# Reading an antibody interface with a VapC toxin

The target is a type II toxin-antitoxin system VapC family toxin from Sphingobacteriaceae.

Target sequence: MKILLDAHTLIWFTEGDAKLSFNAKTEIAKDENQRFISIASLWEIVIKTSIGKLELNQSIIDVKTVLDVNNISLLGINFNHLSILLNLPQHHKDPFDRLIISQAISENLTIISSDQHFSAYPVPVIW

Starting antibody Fv, with VH and VL each numbered sequentially: VH: EVQLVQSGAEVKKPGESLKISCKGSGYTFTGSRIGWVRQMPGKGLEWMGYIGAKKLKTRYSEKFKVQVTISADKSISTAYLQWSSLKASDTAMYYCARMQTHSPDVSGYDVWGQGTLVTVSS VL: DIVMTQTPLSLSVTPGQPASISCRSSQSLTHEFGYILLHWYLQKPGQSPQLLIYEGSNRFSGVPDRFSGSGSGTDFTLKISRVEAEDVGVYYCMQLNAETVTFGQGTKVEIK

Co-folded model of the target and the binder:
């Protein structure tokens, strides 16, 4: 199964935070799954850190090491993702969520997130 | 239940030291900042500073940075506000408040302590 | 330092009527990616402050839908569509960034 973590799922996973559900932890840890994080989610983390909404244990530079150690692949943005985003229904406003939804539709990914807003879109969500 | 419980009211004389506490429960303390807010009698809210509970990094308002010390003890989920020498002008209500730093949903100070009344008079 | 200015400072409202409170900041509180760094609090008489609205327009859990926040840039508004007796208290806007926090002066809301 190809899974896409959102920004907070990545943070909770790497820090061992109790907010990460048992199901999410189990799916992320399965060797047979391919794990992805969007470059858009890393950008969201940078923005939220710069405005004081997030406080990371490590610098953003260390995130690359965390991805490598946990076999999490970085997903770039391509024109297919943007084409889907252009026509995506406006069920909510968060531009980062809308982009990762578009990526998940385009790449047939299952989103690992606690965000209830994803349920309005045609994407599988585990939590 | 998420709570911040502050130490009790204090009556002090000018020149005395004081350390008041704010204990968090029902959540992961190290995933938060604890801010301190002063309210002088009949006045508005004044932000004094905060401490990040994980790295114990502090930030102070310019008005308060030489007047108080903010600290925390992670092992007991407690933040502190401390004066080395109280003045009569320090008479006020002092609140602690939590901001989550690992949650995507809520921003700002979402949980507040009950307040600690500090009275400084000769 | 960011200066937060509330108007009016006092408001007397007939029950069931709307109320509107303005907050102006000396600097834009809209981040370049659309994040709004402004929050609203209510302090009821004898109580600690409580969060009402976060990030400009999001109601905190348990806050009635008669409360709404709007605005961007330097100008923000809190509206109460129908004021009730339990809404009495002092309302504060607050800016929050990575470095500092600043409260407005407060707006006292009373029932006529």
């Amino acid at each position: 199964m190809k899974i896409l973590l959102d920004a907070h799922t990545l943070i909770w996973f790497t820090e061992g935070d109790a907010k990460l559900s048992f199901n999410a932890k189990t799916e992320i840890a399965k060797d047979e799954n391919q794990r992805f994080i969007s470059i858009a989610s890393l950008w969201e983390i940078v923005i939220k850190t710069s405005i004081g909404k997030l406080e990371l244990n490590q610098s953003i530079i260390d995130v690359k090491t965390v991805l490598d150690v946990n076999n999490i692949s970085l997903l770039g943005i391509n024109f297919n993702h943007l084409s889907i985003l252009l026509n995506l229904p406006q069920h909510h406003k968060d531009p980062f969520d809308r982009l990762i939804i578009s990526q998940a539709i385009s790449e047939n990914l299952t989103i690992i997130s606690s965000d209830q807003h994803f349920s309005a879109y045609p994407v599988p969500v585990i939590w | 239940e998420v709570q911040l419980v502050q130490s009790g009211a204090e009556v002090k004389k000018p020149g005395e030291s004081l350390k008041i506490s704010c204990k968090g429960s029902g959540y992961t303390f190290t995933g938060s900042r604890i801010g301190w807010v002063r309210q002088m009698p009949g006045k508005g809210l004044e932000w004094m500073g905060y401490i990040g509970a994980k790295k114990l990094k502090t930030r102070y308002s310019e008005k308060f940075k030489v007047q108080v010390t903010i600290s925390a003890d992670k092992s007991i989920s407690t933040a502190y506000l401390q004066w080395s020498s109280l003045k009569a002008s320090d008479t006020a209500m002092y609140y602690c408040a939590r901001m989550q730093t690992h949650s995507p949903d809520v921003s700002g100070y979402d949980v507040w302590g009950q307040g600690t009344l500090v009275t400084v008079s000769s | 330092d960011i200066v937060m200015t509330q108007t009016p400072l006092s408001l007397s409202v007939t029950p069931g009527q709307p109320a509107s409170i303005s907050c102006r900041s000396s600097q834009s509180l809209t981040h370049e990616f659309g994040y709004i760094l402004l929050h609203w609090y209510l302090q009821k008489p004898g109580q600690s402050p409580q969060l009402l609205i976060y990030e400009g327009s999001n109601r905190f859990s348990g806050v009635p839908d008669r409360f709404s926040g709007s605005g961007s840039g330097t100008d923000f508004t809190l509206k109460i569509s129908r004021v009730e007796a339990e809404d009495v208290g002092v309302y504060y806007c607050m800016q929050l960034n990575a470095e500092t926090v600043t409260f407005g002066q407060g707006t006292k809301v009373e029932i006529k």

All structures and outcomes here are computed rather than measured, so every effect on binding is a prediction.

## CDR-L1 and CDR-H3

The first design, VL F33V in CDR-L1, ranks worse than the start, which remains the incumbent. An aromatic ring gives way to a small branched side chain, but neither antibody can be placed reliably on the target, so contacts cannot explain the result.

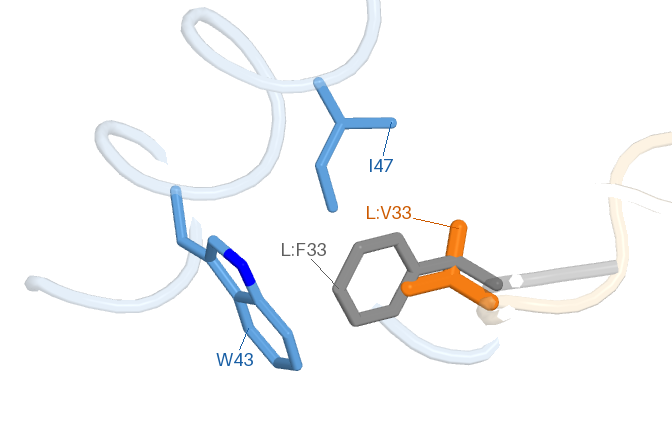
VL F33V beside target W43 and I47, with the old side chain in gray, the new one in orange and target residues in blue. In every panel, a dashed line is a polar contact in that particular model; the text goes by what most predictions agree on, which may be fewer bonds.

VH Q100D, in CDR-H3, ranks far better and becomes the incumbent. With glutamine, the antibody's placement was uncertain; the aspartate now forms a salt bridge with target K19. Pairing a new negative charge with that lysine plausibly helps settle the loop in one position.

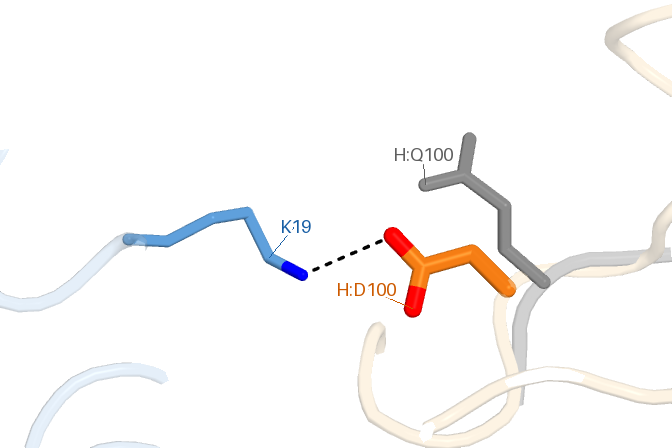
VH Q100D with target K19.

VH P104R, further along CDR-H3, is favored by the calculation and carried forward. Proline lay against target H8, I11 and L54, with backbone hydrogen bonds to K48 and K53. Arginine instead forms salt bridges with target D6 and D115, rests against H8 and D115, and hydrogen-bonds to S114.

A long, positive side chain seems well suited to this acidic patch. Its neighbors may contribute too, as VH H102 now meets target W12 and the VH S103 backbone bonds to target H8.

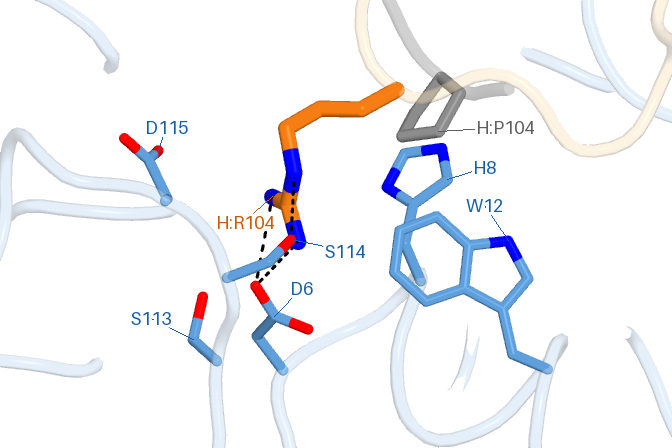
VH P104R, with the old binder overlaid on the new pose, among target D6, H8, W12, S113, S114 and D115.

## The VL loops and the flank of CDR-H3

With VL A98L in CDR-L3, the ranking hardly moves, and the incumbent stays. Alanine only grazes target S50, I51 and G52, whereas leucine sits against them. Elsewhere, VH K54 loses its packing with target E15. The extra hydrophobic bulk brings no clear predicted benefit.

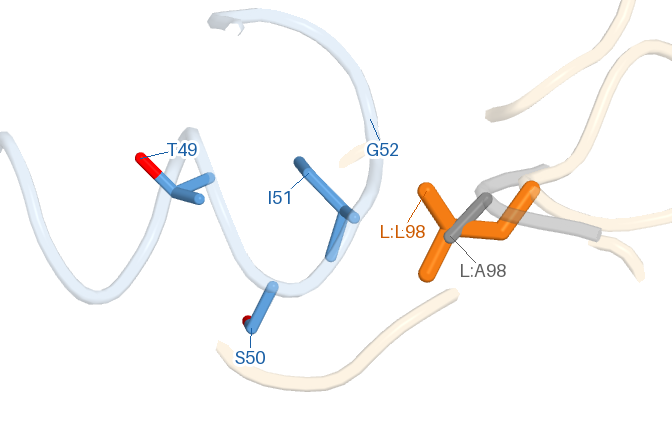
VL A98L beside target T49, S50, I51 and G52.

The calculation disfavors VH V106P in CDR-H3, so valine is kept. Neither residue has a lasting contact with the target, yet packing is lost between VH H102 and target W12, and between VH K54 and target E15. Proline restricts the backbone and may disturb the loop's shape.

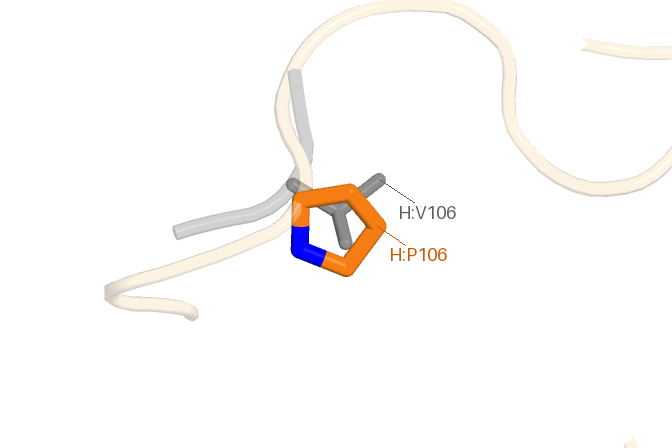
VH V106P, with no target residue near enough to draw.

VL F33Y ranks about level with the incumbent and is not adopted. Phenylalanine lies against target W43 and I47, while tyrosine keeps only I47, and VL L37 loses touch with target I51. Given the earlier valine result, this hydrophobic patch may prefer a large side chain, with no apparent need for a hydroxyl.

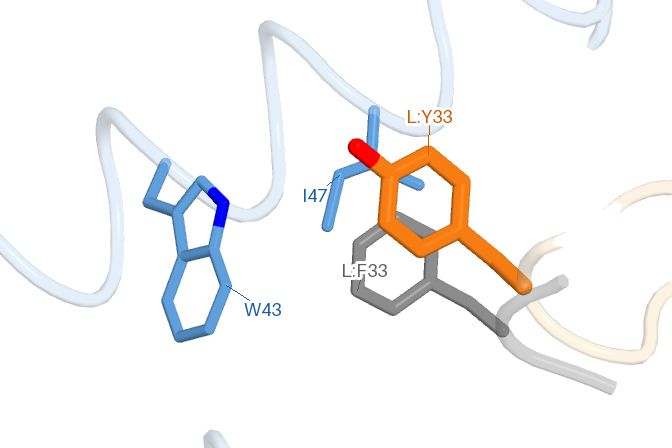
VL F33Y with target W43 and I47.

## CDR-H3 and CDR-H1

VH H102G, in CDR-H3, ranks worse and is dropped. Histidine nestles among target I11, W12, E15 and D17 and hydrogen-bonds to D17. Glycine preserves only the backbone hydrogen bond to target W12, and VH T28 loses its bond to the target A18 backbone. Removing a ring that offers both packing and polar contact is the likely cost.

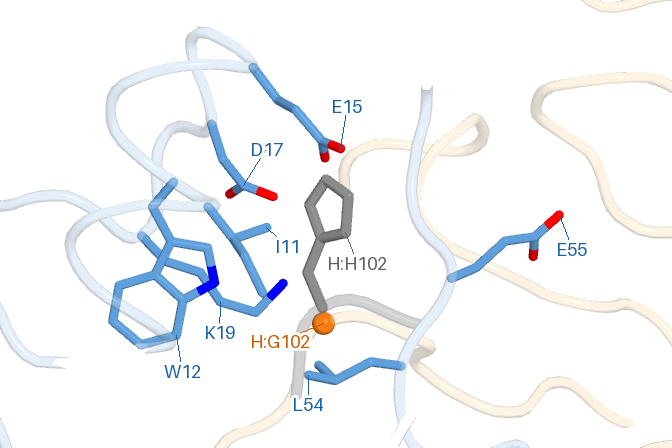
VH H102G among target I11, W12, E15, D17, K19, L54 and E55.

VH R33P, in CDR-H1, ranks far worse, leaving the incumbent in place. Arginine forms a salt bridge with target E55; with proline, the antibody no longer has a reliable placement. The lost charge pair, a distorted backbone or both could be responsible.

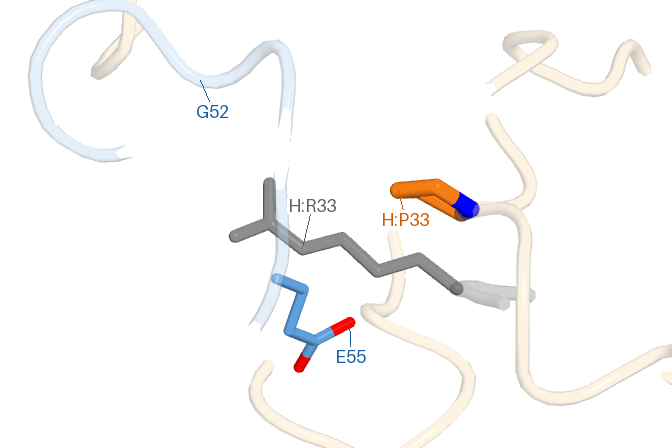
VH R33P beside target G52 and E55.

A design combining VH M99D and VH H102L in CDR-H3 is disfavored and set aside. Methionine rested against target K53, but aspartate finds no steady partner, despite its opposite charge to that lysine. Leucine retains the backbone bond to target W12 and packing with E15 and D17, but gives up histidine's packing with I11 and W12 and its hydrogen bond to D17. VH T28 also loses its hold on target D17 and A18. Either replacement could account for the decline.

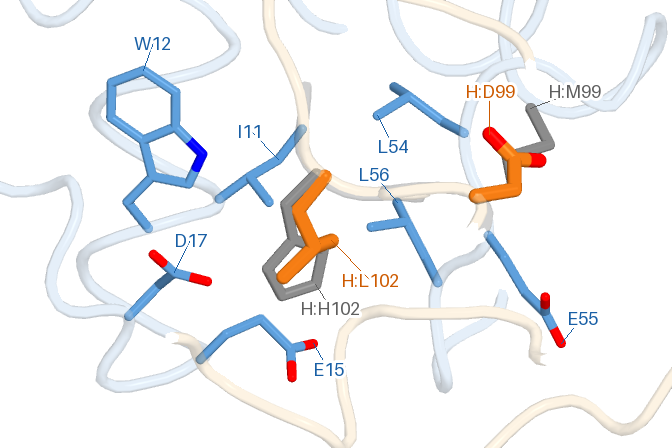
VH M99D and VH H102L with target I11, W12, E15, D17, L54, E55 and L56.

Together, VH G31N in CDR-H1 and VH M99Q in CDR-H3 rank better, and both enter the incumbent. Where glycine had no stable contact, asparagine hydrogen-bonds to target D17, N57 and the E15 backbone. Glutamine trades methionine's packing against target K53 for a hydrogen bond to the G52 backbone.

Neutral amides can both donate and accept hydrogen bonds, which may suit this polar surface, though neither replacement can be credited alone. The gain comes even as VH K54 loses its salt bridge with target E15 and VH D100 approaches the like-charged target D17.

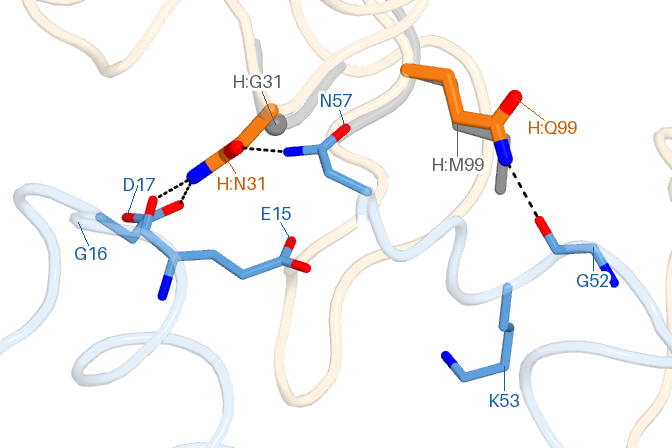
VH G31N and VH M99Q with target E15, G16, D17, G52, K53 and N57.

VH N31R ranks worse, so asparagine stays. Arginine keeps the bond to the target E15 backbone and forms a salt bridge with D17, but has no bond to N57. Nearby, VH T28 loses its contacts with target D17 and A18. The longer side chain may disrupt more than its charge pair repays.

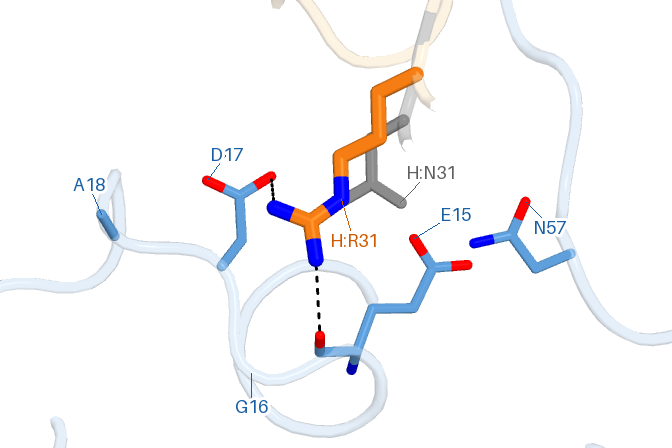
VH N31R among target E15, G16, D17, A18 and N57.

Pairing VH R104Y with VL F33M is disfavored by the calculation, and neither is kept. Tyrosine still lies against target H8, W12 and D115, but exchanges arginine's D6 salt bridge and hydrogen bonds to S113 and S114 for a hydrogen bond to D115. Methionine, like phenylalanine, touches target W43 and I47. VH N31 also loses its bonds to target E15 and N57. The contacts point toward the missing arginine, although this design cannot separate the two replacements.

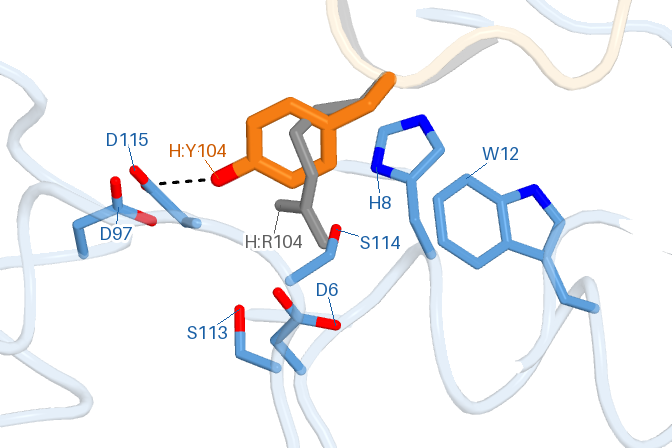
VH R104Y with target D6, H8, W12, D97, S113, S114 and D115.

## Around target E55 to N57

VH G52F, in CDR-H2, leaves the ranking essentially unchanged, and glycine remains. The ring adds packing against target E55 and L56 where glycine had no steady contact, and VH K57 gains a salt bridge with target E55. Losses may offset this: VH N31 no longer bonds to target N57, and VH H102 stops packing against target E15.

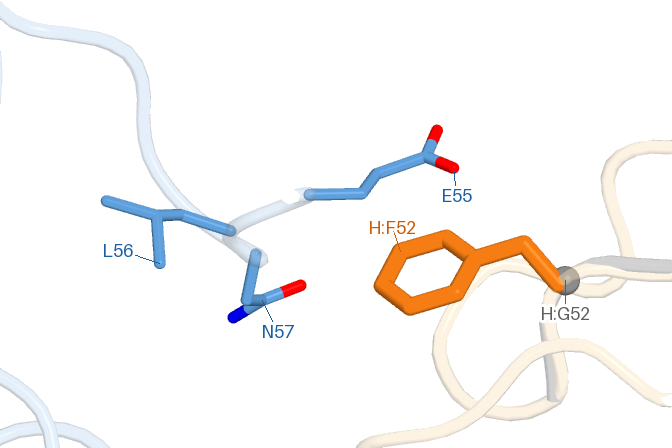
VH G52F beside target E55, L56 and N57.

VH K54G, in the same loop, ranks better and becomes the incumbent. Lysine pressed against target N57, which glycine merely brushes. The VH T30 backbone now hydrogen-bonds to that asparagine, while other contacts disappear, including a bond from VH K55 to its backbone. Less bulk or more flexibility may let the loops settle, but the contacts do not fully explain the gain.

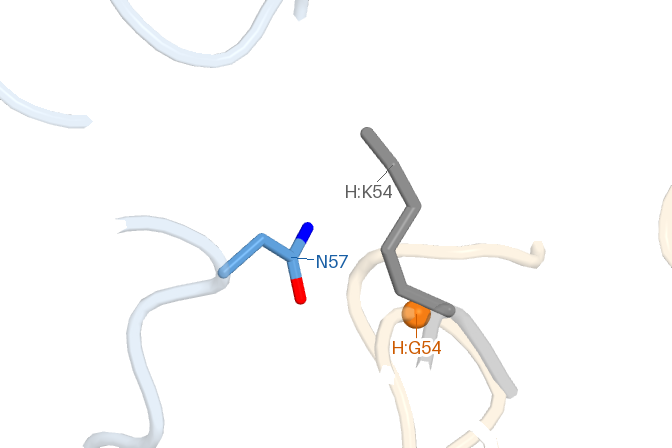
VH K54G with target N57.

The calculation neither favors nor disfavors VH T30S in CDR-H1, so threonine is retained. Both residues bond to target N57 through the backbone, which probably explains why losing a methyl group matters little.

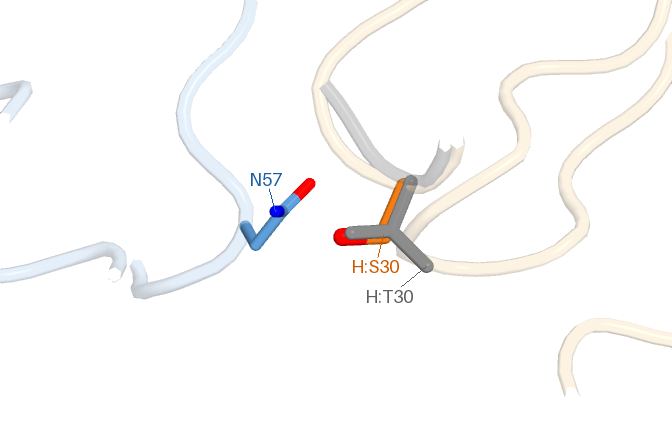
VH T30S with target N57.

## The whole interface

The best design carries VH G31N, K54G, M99Q, Q100D and P104R, with VL unchanged. It ranks far better than the start, and its interface is predicted with confidence.

Best design: VH: EVQLVQSGAEVKKPGESLKISCKGSGYTFTNSRIGWVRQMPGKGLEWMGYIGAGKLKTRYSEKFKVQVTISADKSISTAYLQWSSLKASDTAMYYCARQDTHSRDVSGYDVWGQGTLVTVSS VL: DIVMTQTPLSLSVTPGQPASISCRSSQSLTHEFGYILLHWYLQKPGQSPQLLIYEGSNRFSGVPDRFSGSGSGTDFTLKISRVEAEDVGVYYCMQLNAETVTFGQGTKVEIK

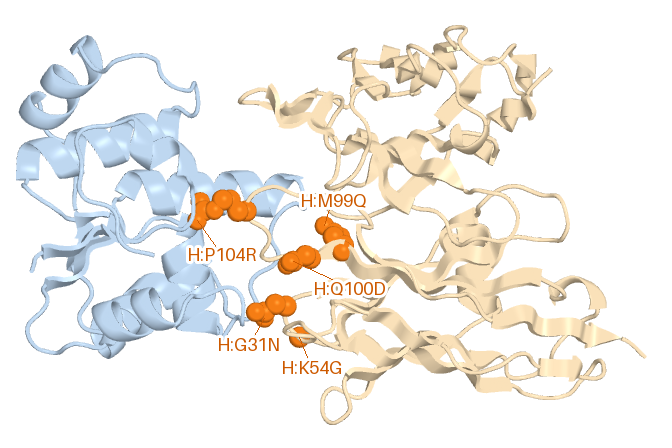
The final complex, with the target in pale blue, the binder in pale orange and side chains that differ from the start as orange spheres.

Against this target, the predictions favor well-placed charge pairs: aspartate at VH 100 for target K19, arginine at VH 104 for the acidic patch around target D6 and D115, and arginine at VH 33 for target E55. They also favor histidine at VH 102, near target I11, W12 and E15, and the combination of neutral amides at VH 31 and 99. Beside target N57, glycine is preferred to lysine at VH 54.

On the VL side, either phenylalanine or tyrosine serves at position 33, next to target I47. In the final model, VL H31, Y35 and L37 gather around target I51, and VL E55 pairs with target K53, though these positions were never varied.

The predictions argue against proline at VH 33 or 106, stripping the side chain from VH 102, and arginine at VH 31. Added bulk at VL 98 or VH 52 earns nothing, which suggests weighing each new contact against those it displaces.